Engineer: The target is GSK3B-interacting protein from Cecidomyiini.

Target sequence: MSAIQNPNNGCDAINWPDEANAVINDIKSHVRQLFISTILPPTDLDIYLNCETLESKKCTIRLSNDGFQIVSNSFDKIEDLNGYPYETPYALLNELSPAYINSFGNELTNALFNLQRNEE

Starting minibinder sequence: STEELEAMIERLKEEKAIIEEMMKEREEKGENDEKVIEELKDLYEKAQIFKKSLEAQLARKNQ

Predicted starting complex, target first:
Amino acid sequence: MSAIQNPNNGCDAINWPDEANAVINDIKSHVRQLFISTILPPTDLDIYLNCETLESKKCTIRLSNDGFQIVSNSFDKIEDLNGYPYETPYALLNELSPAYINSFGNELTNALFNLQRNEE
Amino acid sequence: STEELEAMIERLKEEKAIIEEMMKEREEKGENDEKVIEELKDLYEKAQIFKKSLEAQLARKNQ
């Protein structure tokens, strides 16, 4: 009986701030700013992140079980909840920020360069 | 832009090939420093995931 539960029911306490902080730590070096909104409060279902890309473009991102969704082109605002939800923050940033693509690509190239130097 | 995506995809393909050759050369020489091999594998995986994500994005733009 206890072996078959609704995953959400068994994990009712999804800690959206912890999920958001994990995303922030993962990609903060490839954007100008990424932080949890203090104006748009988290709920049991979602949390909002403010993002400023390396191009200085700003947006509010909704993080939920639906994924990552741009909800406005400014900080701390919800203007459109019908936008496409990306499965990952990387997919969202690949679409939004060419400089993110270059920053991540350069990190990979530099890591490879360092490994090549060690062999010589 | 589409040109920028295509350029990065080609760059990643080339870098993946370099990593593959580095791993092959180490295997042939019996140079199996576990830390270096793990770093090469990790970098290859990151490059592949990133490349696939950009290819999907490019495919959406061409639809």

Analyst: Every structure and binding outcome here comes from computation, and nothing is measured.

Engineer: How does the binder with R26H+K46Y compare with the starting design?

Analyst: It is predicted to bind more weakly, so the start remains the incumbent. On the binder's first helix, R26 forms a salt bridge with target E119, which histidine only grazes. On the second helix, Y46 gives up lysine's contact with target L108 and hydrogen-bonds to target D26. Either loss could be responsible.

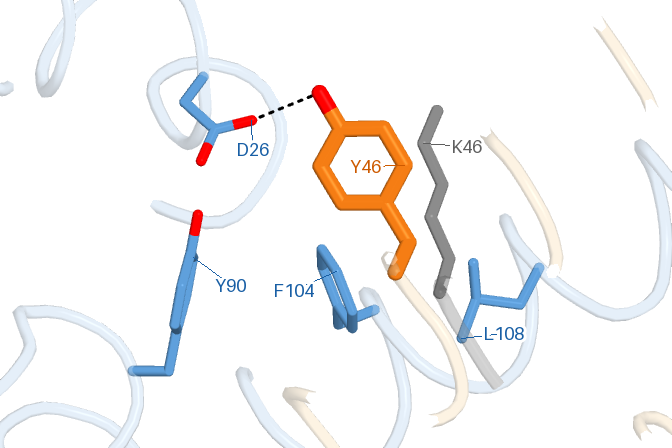
K46Y near target D26, F104 and L108, with the old side chain gray, the new one orange and target residues blue. These views use one predicted model apiece and draw its polar contacts as dashes; the text goes by what most predictions agree on, which may be fewer bonds.

Engineer: If I'm considering ordering M22Q+L43A+K46Y, is it better or worse than the incumbent?

Analyst: Far worse, with no reliable complex predicted. In the incumbent, binder M22 lies against target L115, Q116 and E119, while binder L43 covers target L108, A111 and L112. Polar glutamine and small alanine plausibly leave this greasy helix face poorly covered, though the edits can't be separated.

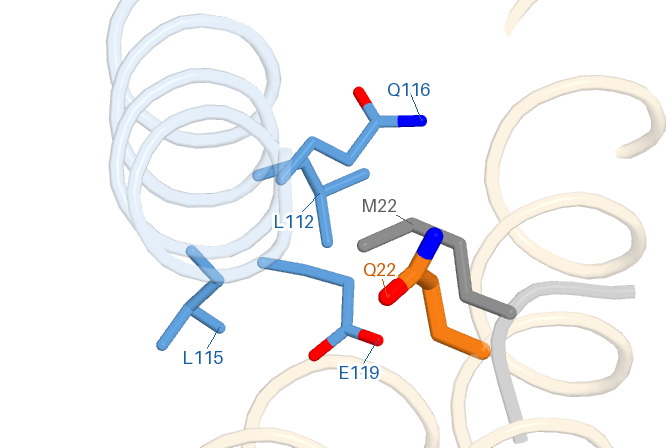
M22Q near target L112, L115, Q116 and E119.

Engineer: Following R11K+L54W+Q57H, how does binding compare?

Analyst: It is predicted to be far worse, and the binder finds no convincing placement. Binder R11 normally hydrogen-bonds to target N106, T109 and the G105 backbone. Binder L54 rests on target N94 and I101, and binder Q57 bonds to N94 and E95. Lysine offers fewer donors, and the rings may crowd N94, but that is inference.

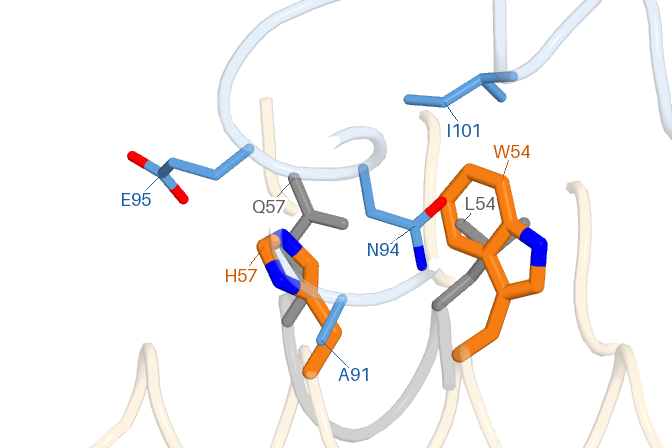
Q57H and L54W near target A91, N94, E95 and I101.

Engineer: What does R11Q+I19L+F50Y do to affinity?

Analyst: It lowers predicted affinity sharply, leaving the binding mode uncertain. Glutamine lacks the reach and charge of binder R11, and leucine reshapes the side chain touching target L112. Tyrosine adds a hydroxyl where binder F50 meets target I101, F104 and L108, a nonpolar patch that may offer it no partner.

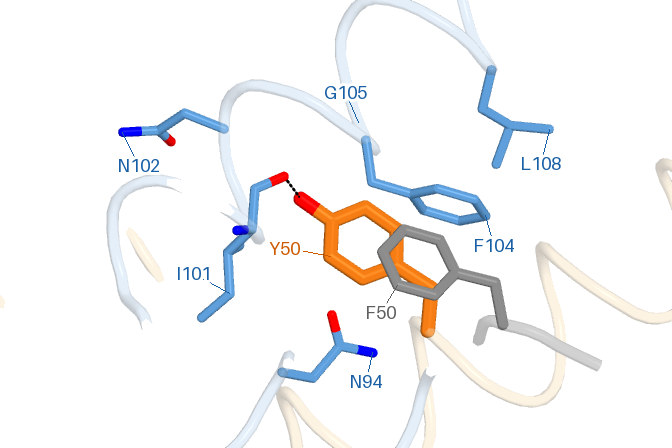
F50Y near target I101, F104, G105 and L108.

Engineer: Would you expect L5S+M8I+E39R to help the binder engage?

Analyst: No, I'd expect it to hinder engagement. Binder I8 keeps methionine's contact with target I101 but loses G105, and S5 drops leucine's glancing touch on I101. Binder R39 still meets target L115, while binder L43 slips off target L108. Thinner hydrophobic coverage is a plausible cause.

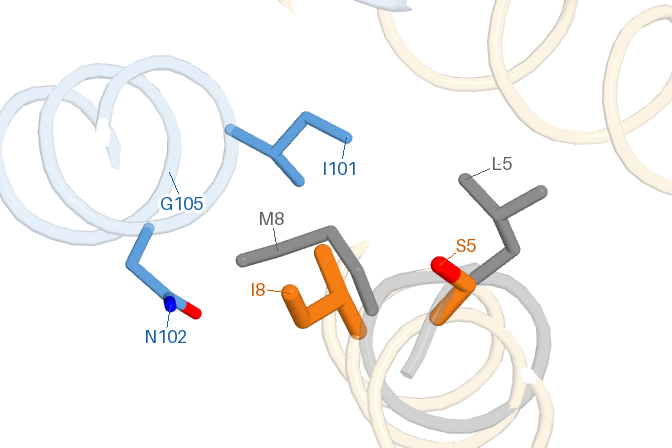
M8I and L5S near target I101, N102 and G105.

Engineer: Describe how E15D+V36R+Q57T binds relative to the incumbent.

Analyst: It is predicted to bind more tightly and becomes the incumbent. Binder R36 reaches target N118, where valine had no stable contact. The shorter binder D15 and T57 retain hydrogen bonds to target T109 and N94 respectively, though the bond to E95 goes. Binder I18, I49 and F50 also pick up target Q116, Y90 and Y100 respectively, so the helices may settle more snugly.

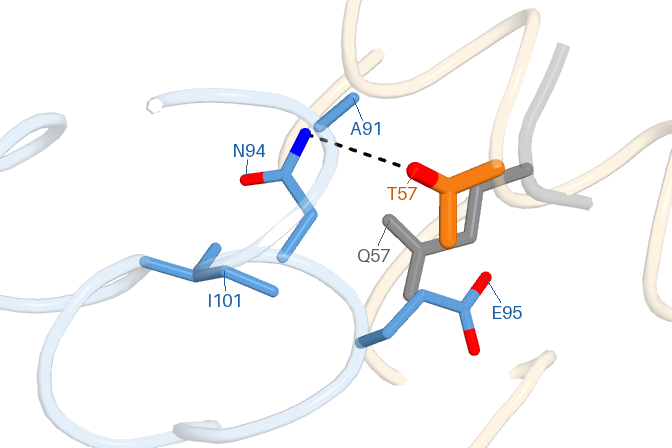
Q57T near target A91, N94, E95 and I101.

Engineer: Would K46W+S53E be a better or worse one to order?

Analyst: Worse; predicted binding drops. Binder W46 touches target F104, E107 and L108 but cannot make the salt bridge that lysine now has with E107. Binder E53 trades serine's hydrogen bonds to target N94 for one to T88. Binder F50 also loses target Y100 and L108, suggesting that the larger side chains disturb the fit.

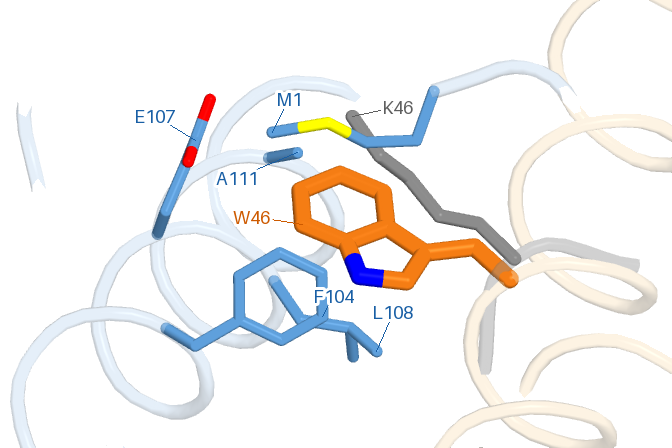
K46W near target F104, E107, L108 and A111.

Engineer: How does the binder fare after E39A+K46R+I49F?

Analyst: It binds better in the prediction, and these edits carry forward. Binder R46 preserves the salt bridge to target E107 and the contact with L108. Binder F49 puts an aromatic ring against target Y90, and A39 still touches target L115 without glutamate's charge. The partners hardly change, so the gain may lie in a closer fit.

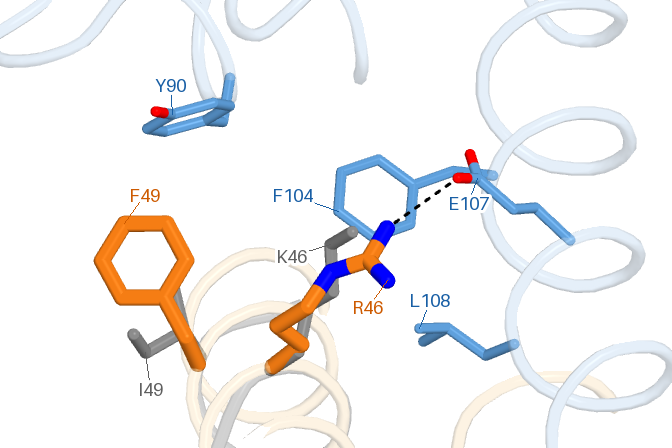
K46R and I49F near target Y90, F104, E107 and L108.

Engineer: What is the effect of D15S+L43M+S53R on affinity?

Analyst: Predicted affinity falls steeply, and no trustworthy bound structure emerges. Serine may not reach target T109 and L112 as binder D15 does. Methionine replaces binder L43 over target L108, A111 and L112, and arginine may be too long for the spot where binder S53 bonds to target N94. Which matters most is unresolved.

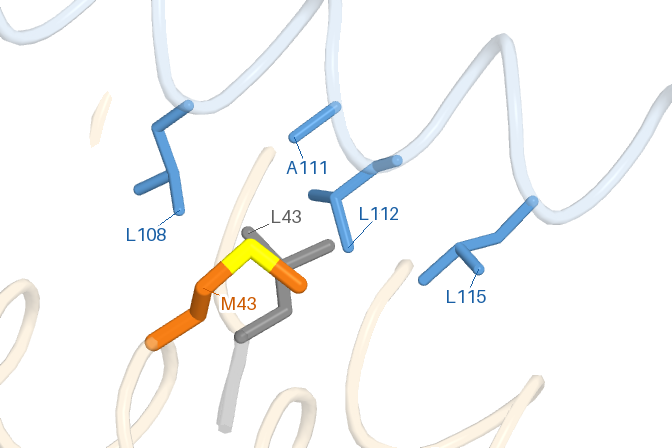
L43M near target L108, A111, L112 and L115.

Engineer: Should R11K+R46K+R60M help engagement?

Analyst: No, it should hinder it, according to the prediction. Binder K11 keeps the hydrogen bonds to target N106 and T109 but misses the G105 backbone. Binder K46 loses the salt bridge to target E107, and M60 loses the one to target E95. Each edit removes a polar link, though their costs may differ.

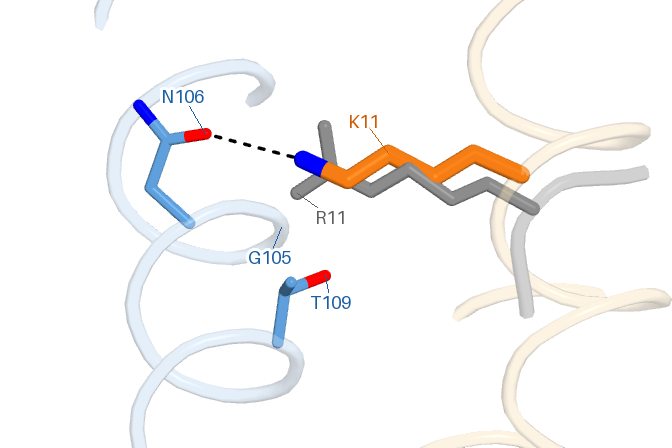
R11K near target G105, N106 and T109.

Engineer: How does E4L+A47L bind compared with the incumbent?

Analyst: More tightly in the model, making it the new incumbent. Binder E4 only brushes target P98, whereas leucine sits against P98 and I101. Binder A47 scarcely reaches target L108, and leucine closes that gap. Both probably bury more nonpolar surface.

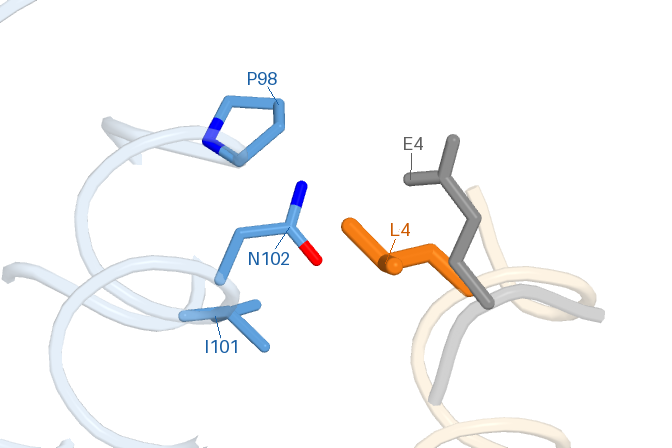
E4L near target P98, I101 and N102.

Engineer: For an order, is R26E+L43F better or worse?

Analyst: Neither; predicted binding is about the same, so the incumbent stays. Binder E26 loses the salt bridge to target E119, while F43 adds target L115 to leucine's contacts. Binder R46 gains a salt bridge to target D26, but binder D15 loses its bond to target T109, and I19 and L47 leave target L112 and L108. Gains and losses seem to cancel.

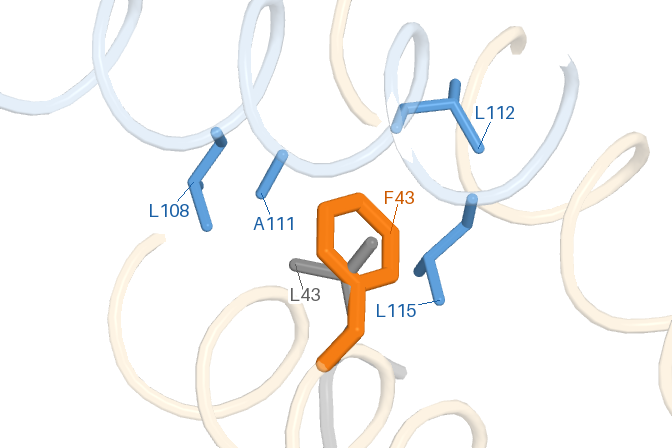
L43F near target L108, A111, L112 and L115.

Engineer: Following R46K+K51E, where does binding stand?

Analyst: It is predicted to be comparable, and the incumbent is kept. Binder K46 holds target L108 but loses the E107 salt bridge, and neither residue at binder position 51 engages the target steadily. Binder I18 and R36 gain target Q116 and E119. That bridge looks dispensable here, which points to the other edits in R11K+R46K+R60M as the likelier costs.

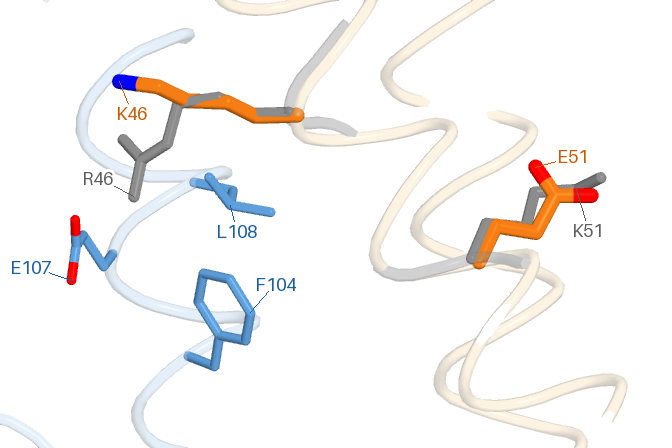
R46K and K51E near target F104, E107 and L108.

Engineer: What does L4F+R36Y+F50K do to affinity?

Analyst: It lowers the computed affinity. Binder F4 adds target N102, and Y36 shifts from target N118 to L115 and E119. Binder K50 keeps target F104 and L108 but loses I101 and G105. I suspect the charge replacing a ring on that hydrophobic patch, though it isn't tested alone.

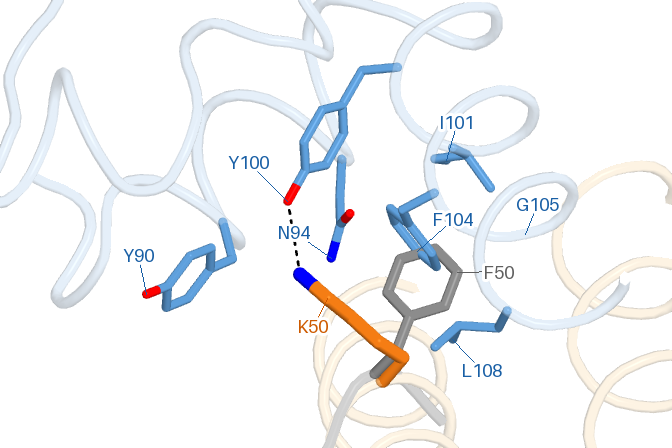
F50K near target I101, F104, G105 and L108.

Engineer: Would you expect I19L+L43F+F49Y to help?

Analyst: No, engagement is predicted to suffer. Binder L19 still touches target L112, F43 adds target L115, and Y49 keeps target Y90 while adding M1. These contacts don't explain the drop.

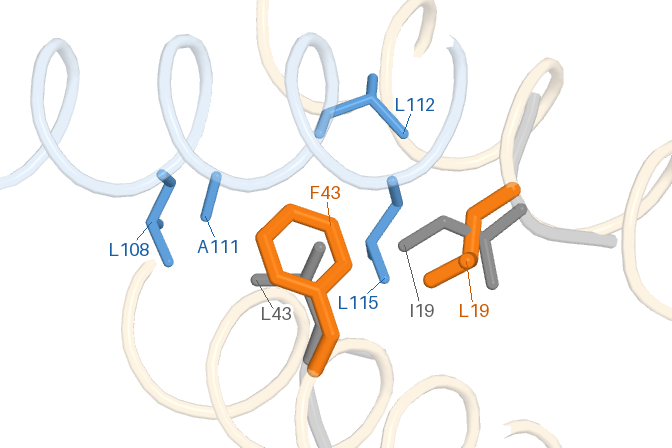
L43F and I19L near target L108, A111, L112 and L115.

Engineer: Describe the binding of M8R+I19G+R60I against the incumbent.

Analyst: It is modelled as weaker. Binder R8 gains hydrogen bonds to target N102 and N106, but binder R11 loses its bonds to target G105, N106 and T109, perhaps displaced by the neighbouring arginine. Binder G19 nearly lets go of target L112 and may loosen the helix, while I60 forfeits the salt bridge to target E95.

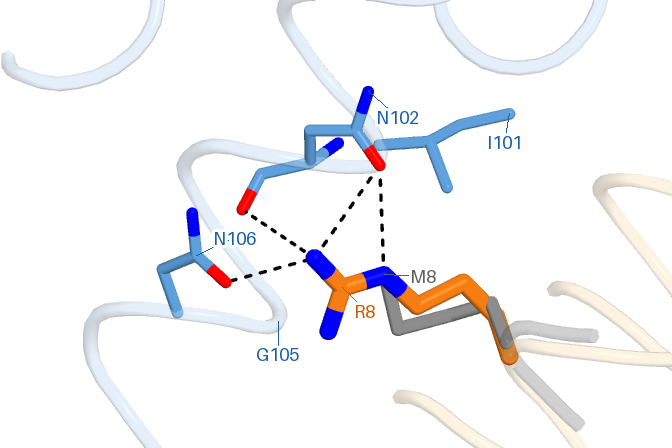
M8R near target I101, N102, G105 and N106.

Engineer: Which design is best overall?

Analyst: The incumbent, which carries E4L+E15D+V36R+E39A+K46R+A47L+I49F+Q57T. It has a confidently modelled interface and is predicted to bind far better than the start.

Final sequence: STELLEAMIERLKEDKAIIEEMMKEREEKGENDEKRIEALKDLYERLQFFKKSLEATLARKNQ

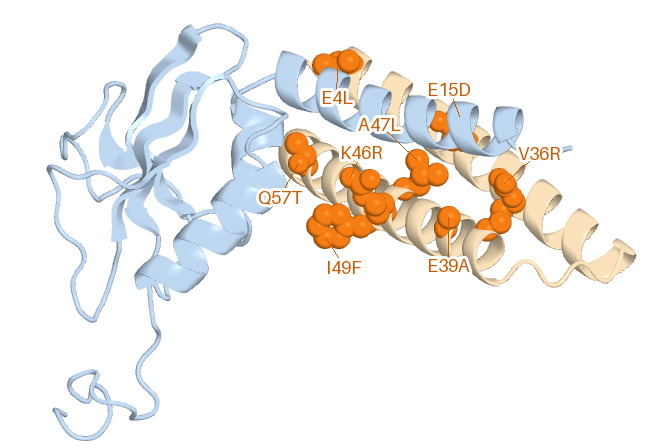
The final complex, with the target pale blue, the binder pale orange and side chains that differ from the start as orange spheres.

Engineer: What does this target want from a binder?

Analyst: The predictions favor nonpolar cover along the target's P98, I101, F104, L108, L112 and L115. The binder supplies it with L4, M8, I18, I19, M22, L40, L43, L47, F50 and L54, while its F49 meets target Y90.

Around that core, they favor arginine at binder position 11 for target G105, N106 and T109, and short polar residues at 15 for target T109 and at 53 and 57 for target N94. Binder R36 reaches target N118, and binder R60 pairs with target E95. The salt bridges from binder R26 and R46 appear more negotiable.

Designs fare worse in the predictions with polar groups at binder position 22 or 50, aromatics at 46, long charged residues at 53, very small ones at 19 or 43, or replacements for R11 or R60. Edits always come in groups, so these are tendencies, and extra contacts alone don't guarantee better predicted binding.